Client: My target is a DUF695 domain-containing protein from Phyllobacterium: MSMEYWVHLNEISDDIIPDMISELNKFEMTCEIYPGFSFSKHSGFLPFKFRLSNPKLDILKNKDLVSGFELYVEDFEPEDADWFSPEDLARLSEFKKTVSIRFAASDSFQLRFADLTSAVIAKLTGGPRSFDEDVDYDTSTIADKSWEDLKHWENSIADDDWRYYEFQGWH

The starting binder is this nanobody: QLQLVESGGGLVQAGGSMRLSCAASGTIDSLFVGWHRQAPGKQRELVAKILADTAMRDDSVKGRFTISRDNTKNTVYLQMNSLKVEDTAVYYCAAWKFSDEEARYWGQGTQVTVSS

Co-folded model of the target and the binder:
Amino acid sequence: MSMEYWVHLNEISDDIIPDMISELNKFEMTCEIYPGFSFSKHSGFLPFKFRLSNPKLDILKNKDLVSGFELYVEDFEPEDADWFSPEDLARLSEFKKTVSIRFAASDSFQLRFADLTSAVIAKLTGGPRSFDEDVDYDTSTIADKSWEDLKHWENSIADDDWRYYEFQGWH
Amino acid sequence: QLQLVESGGGLVQAGGSMRLSCAASGTIDSLFVGWHRQAPGKQRELVAKILADTAMRDDSVKGRFTISRDNTKNTVYLQMNSLKVEDTAVYYCAAWKFSDEEARYWGQGTQVTVSS
Repeated sequence: MSMEYWVHLNEISDDIIPDMISELNKFEMTCEIYPGFSFSKHSGFLPFKFRLSNPKLDILKNKDLVSGFELYVEDFEPEDADWFSPEDLARLSEFKKTVSIRFAASDSFQLRFADLTSAVIAKLTGGPRSFDEDVDYDTSTIADKSWEDLKHWENSIADDDWRYYEFQGWH
Repeated sequence: QLQLVESGGGLVQAGGSMRLSCAASGTIDSLFVGWHRQAPGKQRELVAKILADTAMRDDSVKGRFTISRDNTKNTVYLQMNSLKVEDTAVYYCAAWKFSDEEARYWGQGTQVTVSS
């Protein structure tokens, strides 16, 4: 059972990618996206190389790390999404596509990347973000709210429970 | 070592509501916490799970069940609305670390019986 954010929109352009990275870099990290990434062609795992600005653990200091999520751009079929309220379905049906961001939390940073990236895409496109039956239409504030919750959660992880992967190349 | 105790089960009519609680003996802030159920003659299945503030539910209960947590009380809740006879099962609270592939801690279970 994986977890999944959707951003509801009609089109998405690779032109937002530099702004998307700039926005992500506001959250105590410097990251680079997989160089072959294109919204129109990508299907499957999307890796980010990143370095933490002020890591909780000394062993993470000055390390190039990798995390990410699965990304799909899919047609939105409202009849297949009956968990939304009728009011939400009516509003969301104006959007023909979703950017789907799926993660299984197989490392300690997947939630950060999935939550913040979906939030930043919502901010840059104006597309509402949904998770399960909940929809957030206030797209300019999602990322900052997410970051406060993510900091809280990451601070709660015991030092010996962290799981991370060092960047070994884009292969 | 971590103890999980479910409460709130019982008998309810179809269409009714019930809230299950899972009280933990220690902090659960960084854990996955989930509700599983086992109907008579069936395998135990995950119904809902929560990590941080991010929740996921099985498709069969979306729109009807809500999982939530109160970290100040070390407690996780399952709010069950619009109950159906097929929701009848023993409901188990479970928890696992971020790095675990399977649940590490289990409660003893609480019976939920939905009558028509």

Where does it sit?

Consultant: Binder CDR1 lies against target S156 and I157. CDR2 stretches from target W153 across M1, M3, Y5 and F131 to the acidic D132 and E133, while CDR3 meets the target loops around A105 and D161. Numbering is sequential along each chain and follows no antibody scheme. The structures and every shift in binding come from computation, not measurement.

Client: What happens with M56I, in the binder's CDR2?

Consultant: Predicted binding is greatly reduced. Methionine rests against target M1 and M3, whereas the isoleucine variant cannot be placed reliably on the target. A shorter, branched side chain may fit poorly where a flexible one lay. The starting design remains the running best.

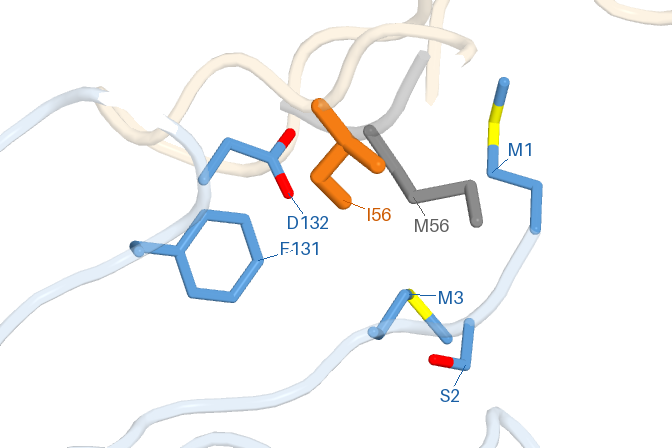
Binder M56I near target M1, M3 and F131, with the old side chain gray, the new one orange and target residues blue. Dashes in these pictures mark polar contacts in a single prediction; the text follows the consensus of the predictions, so the two can differ.

Client: And T54L, in the same loop?

Consultant: That variant scores far above the start and becomes the running best. Threonine touches target M3 and F131 and hydrogen-bonds to Y5. Leucine gives up that bond and the M3 contact to lie against both aromatic rings, which suggests that this patch prefers a nonpolar partner. Binder D29 and S30 also gain hydrogen bonds, while binder K49 loses one to target M1.

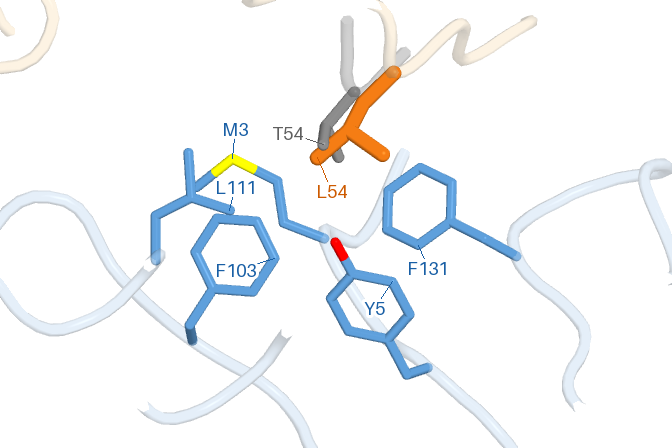
Binder T54L beside target M3, Y5 and F131.

Client: How does S30W, in CDR1, fare?

Consultant: It is predicted to be severely damaging. Serine nestles against target S156 and I157, with backbone hydrogen bonds to W153 and S156. Tryptophan leaves no dependable binding arrangement, perhaps because its rings need too much room.

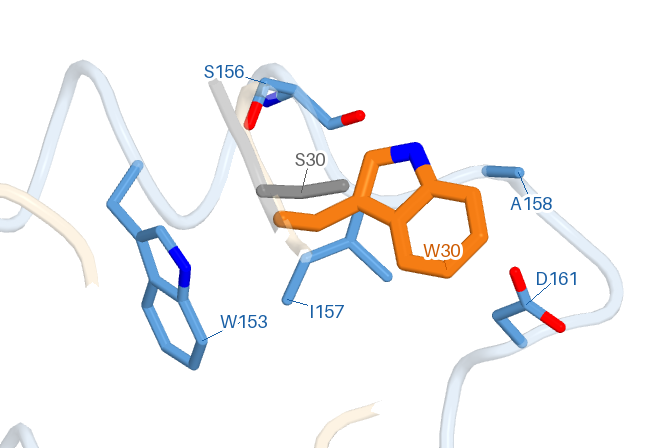
Binder S30W with target W153, S156 and I157.

Client: What about S30G?

Consultant: This scores far below the running best, again without a trustworthy placement. Bulk cannot be the problem here. Glycine may remove useful contact with target S156 and I157 and loosen the loop, so serine stays.

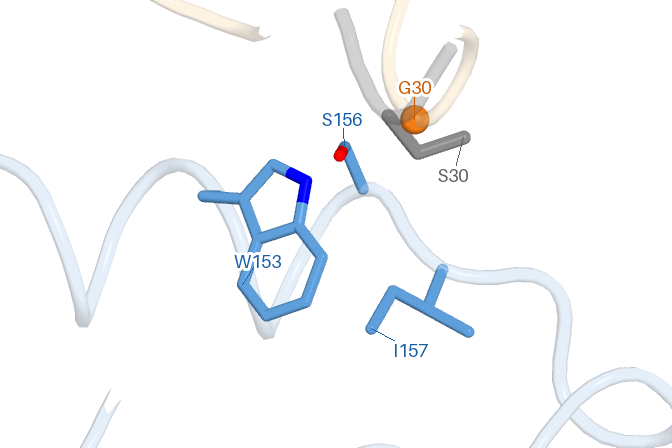
Binder S30G alongside target W153, S156 and I157.

Client: What does R57Y do in CDR2?

Consultant: It sharply reduces predicted binding. In the running best, arginine forms salt bridges with target D132, E133 and D134. The variant's position on the target is uncertain, but a neutral tyrosine presumably cannot replace that attraction.

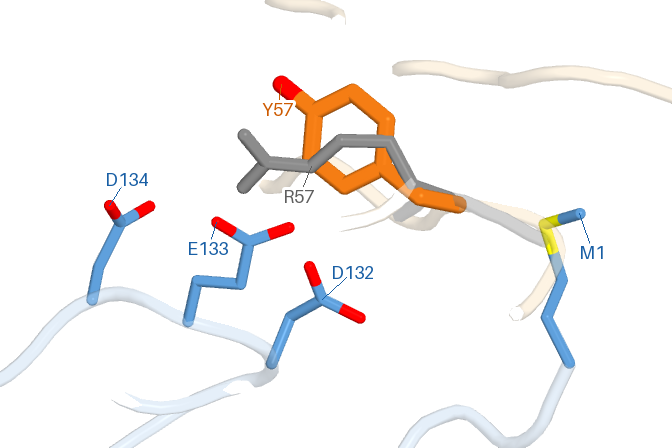
Binder R57Y, overlaid on the earlier design's pose, near target D132, E133 and D134.

Client: Back at binder position 54, how about L54Y?

Consultant: The change is predicted to be highly damaging. Tyrosine keeps target F131, leaves Y5 and reaches L111 and D115, hydrogen-bonding to the latter. Meanwhile, binder S30 loses its backbone bond to target W153. The larger side chain may nudge the neighboring interface out of place.

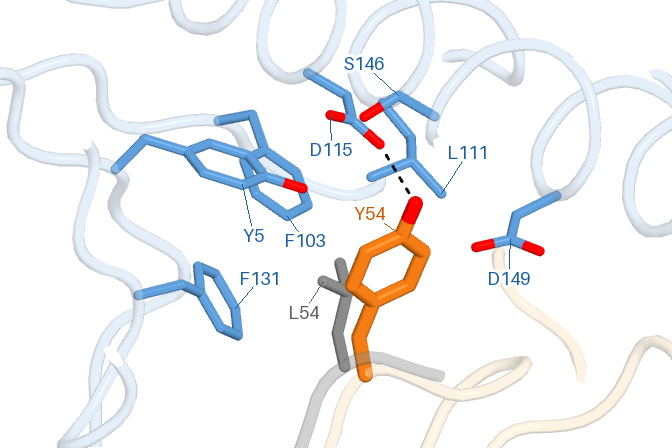
Binder L54Y among target Y5, L111, D115 and F131.

Client: And A55L, next door?

Consultant: It falls far below the running best. Alanine only grazes target F131 and D132, and leucine adds just a glancing approach to D134. Binder R57 loses its salt bridge to target D132, and binder F98 trades target S108 for A104. The extra bulk seems to disturb other contacts while offering little itself.

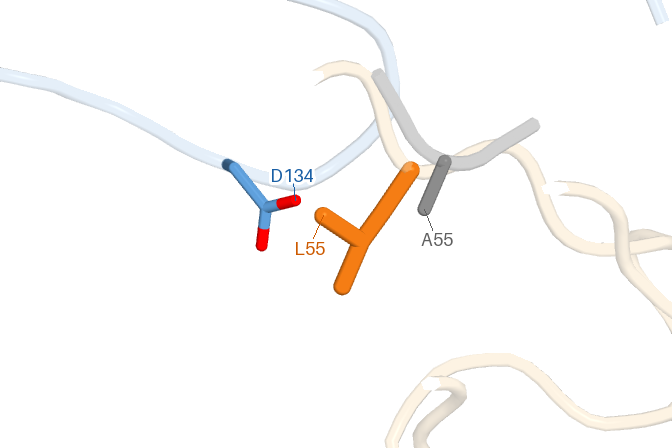
Binder A55L near target D134.

Client: How does L54F compare?

Consultant: Predicted binding is strongly reduced. Phenylalanine retains target Y5 and F131 and adds L111 and D115, so the contacts alone do not explain the drop. Taken with tyrosine, it suggests that a rigid ring fits this spot less well than leucine, which stays.

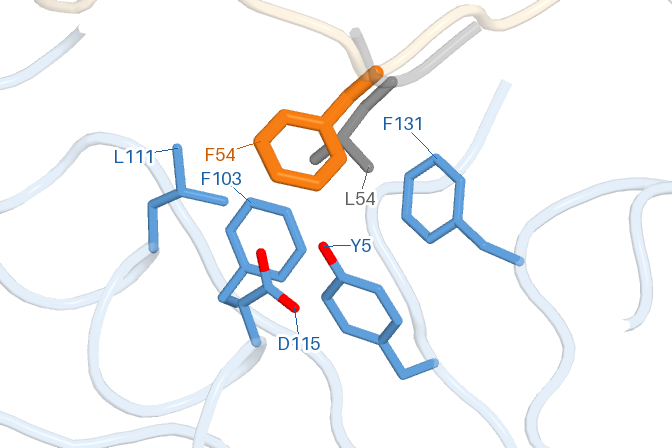
Binder L54F among target Y5, L111, D115 and F131.

Client: What about A52I, also in CDR2?

Consultant: This change is predicted to be advantageous, and it joins T54L in the running best. Alanine touches target W153, while isoleucine also reaches D149, a helical turn away. Covering more of that helix face probably accounts for the gain.

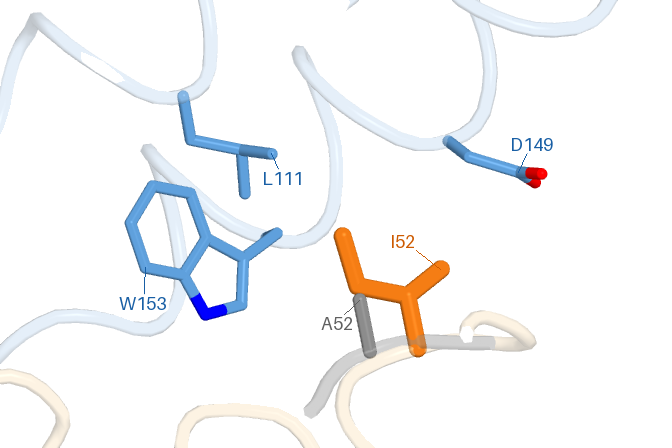
Binder A52I beside target D149 and W153.

Client: Moving to CDR3, what is the effect of F98A?

Consultant: Predicted binding is reduced. The phenylalanine ring sits among target F103, A105, S108 and W153, whereas alanine merely brushes A105 and W153. That likely leaves a largely nonpolar hollow unfilled, so the ring is kept.

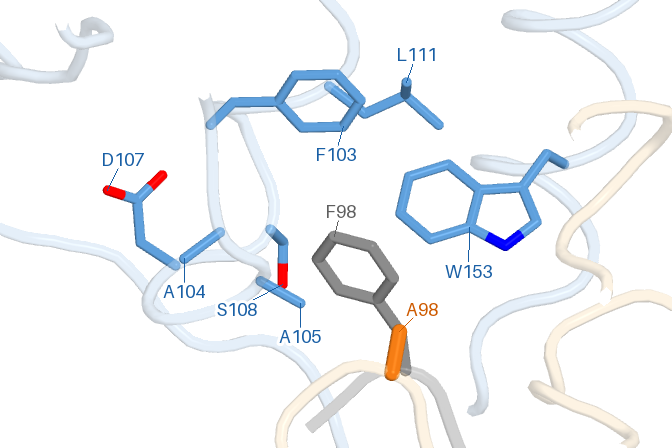
Binder F98A with target F103, A105, S108 and W153.

Client: And D29S, in CDR1?

Consultant: The variant scores below the running best. Aspartate touches target H152 and hydrogen-bonds to it, but serine only skims W153 and S156. Binder S30 also loses its backbone bond to target S156 and its contact with I157, so aspartate may help position this stretch of loop.

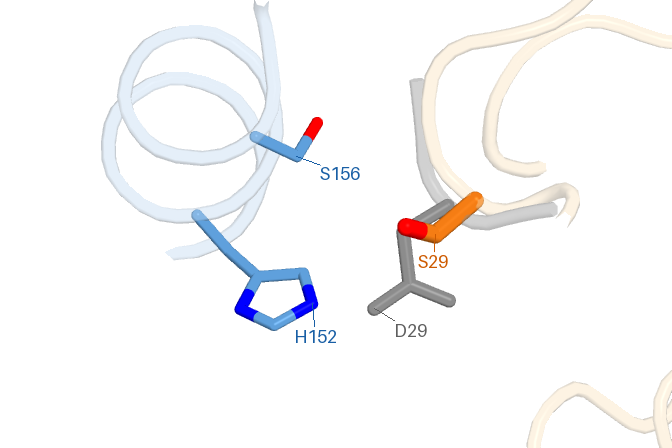
Binder D29S near target H152 and S156.

Client: What happens with R57K?

Consultant: It is predicted to be tolerated, with binding about unchanged. Lysine pairs only with target E133, where arginine also reaches D132 and D134. A positive charge near this acidic patch appears to matter more than the exact pairing. The running best keeps arginine.

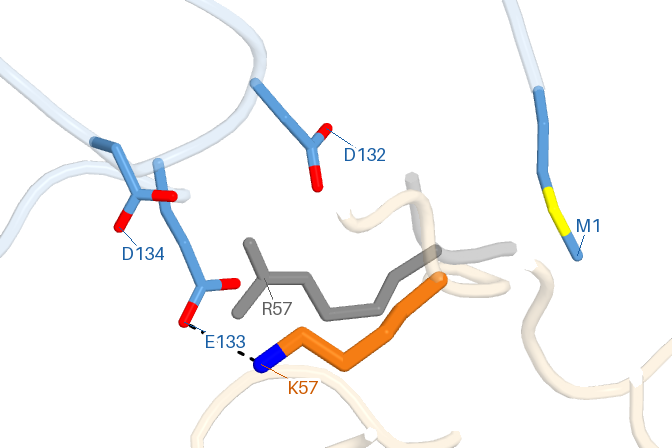
Binder R57K facing target D132, E133 and D134.

Client: And R57Y, now that the binder carries I52?

Consultant: Once more it scores far below the running best. Here tyrosine is placed, but it hardly meets target M1, D132 and E133, and arginine's salt bridges are gone. In the binder's framework, K62 loses contact with target W83, and G63 loses a backbone bond to target E133. Set beside lysine, this points to charge as the missing ingredient.

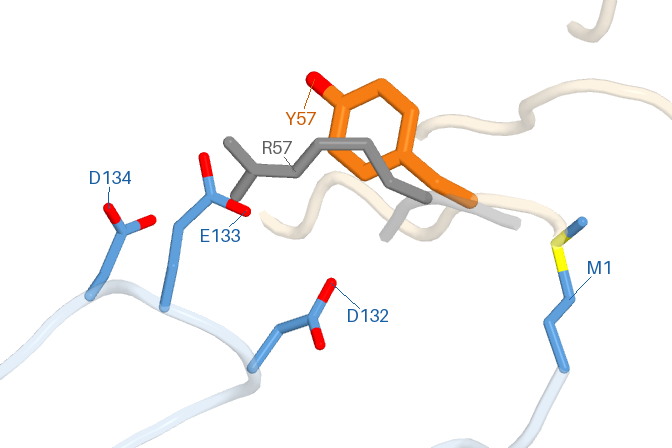
Binder R57Y near target M1, D132, E133 and D134.

Client: What does S99L do in CDR3?

Consultant: Predicted binding is improved, and the change is carried into the running best. Serine contacts target R163, and leucine keeps that contact while extending to D107. Both partners are charged, but their side chains have carbon segments that leucine can plausibly lean on.

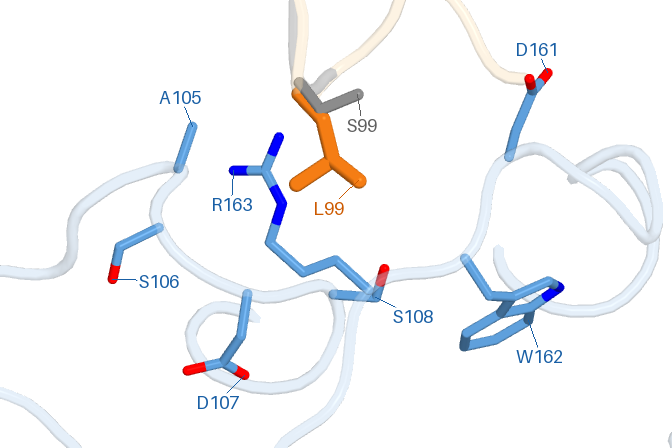
Binder S99L with target D107 and R163.

Client: How does M56D fare in CDR2?

Consultant: It is predicted to be very damaging. Methionine now lies against target M1, M3 and F131. Aspartate keeps the two methionines, loses F131 and brings its negative charge close to target D132. Repulsion and the cost of burying a charge probably contribute, though the isoleucine variant suggests that shape matters too. Methionine stays.

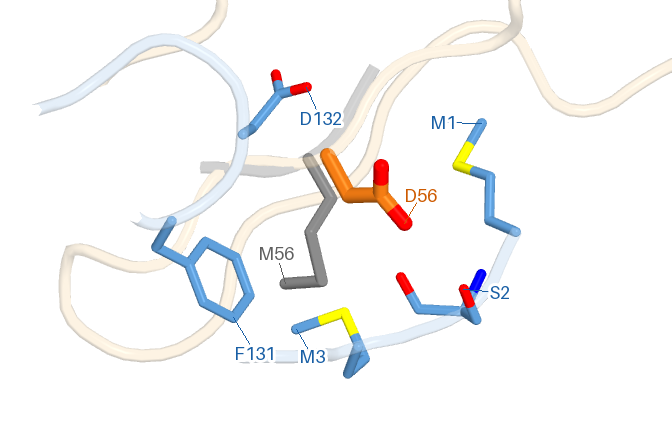
Binder M56D near target M1, M3, F131 and D132.

Client: Which design comes out best overall?

Consultant: The one combining T54L, A52I and S99L, which scores far above the start and has a confidently predicted interface: QLQLVESGGGLVQAGGSMRLSCAASGTIDSLFVGWHRQAPGKQRELVAKILIDLAMRDDSVKGRFTISRDNTKNTVYLQMNSLKVEDTAVYYCAAWKFLDEEARYWGQGTQVTVSS

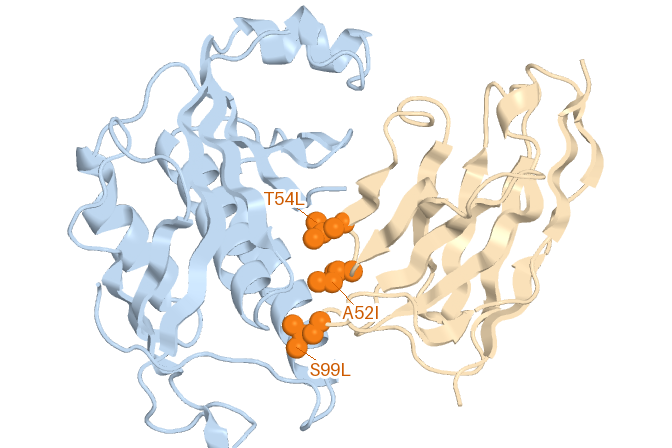
The whole final complex, with the target pale blue, the binder pale orange and the side chains changed by A52I, T54L and S99L as orange spheres.

Client: So what does this target want from a binder?

Consultant: The predictions favor nonpolar side chains of the appropriate shape: binder L54 against target Y5 and F131, binder I52 against target D149 and W153, and a flexible binder M56 against target M1, M3 and F131. In CDR3, they favor the ring of F98 beside target F103 and W153, with L99 reaching target D107 and R163.

Around these, they favor binder D29 and S30 hydrogen-bonding to the target helix from H152 to S156, and arginine or lysine at binder 57 facing the acidic patch around target E133.

On the binder, they argue against aromatic rings at 54, leucine's bulk at 55, isoleucine or aspartate at 56, and a neutral tyrosine at 57. They also disfavor swapping S30 for something very large or for glycine, and trimming back D29 or F98.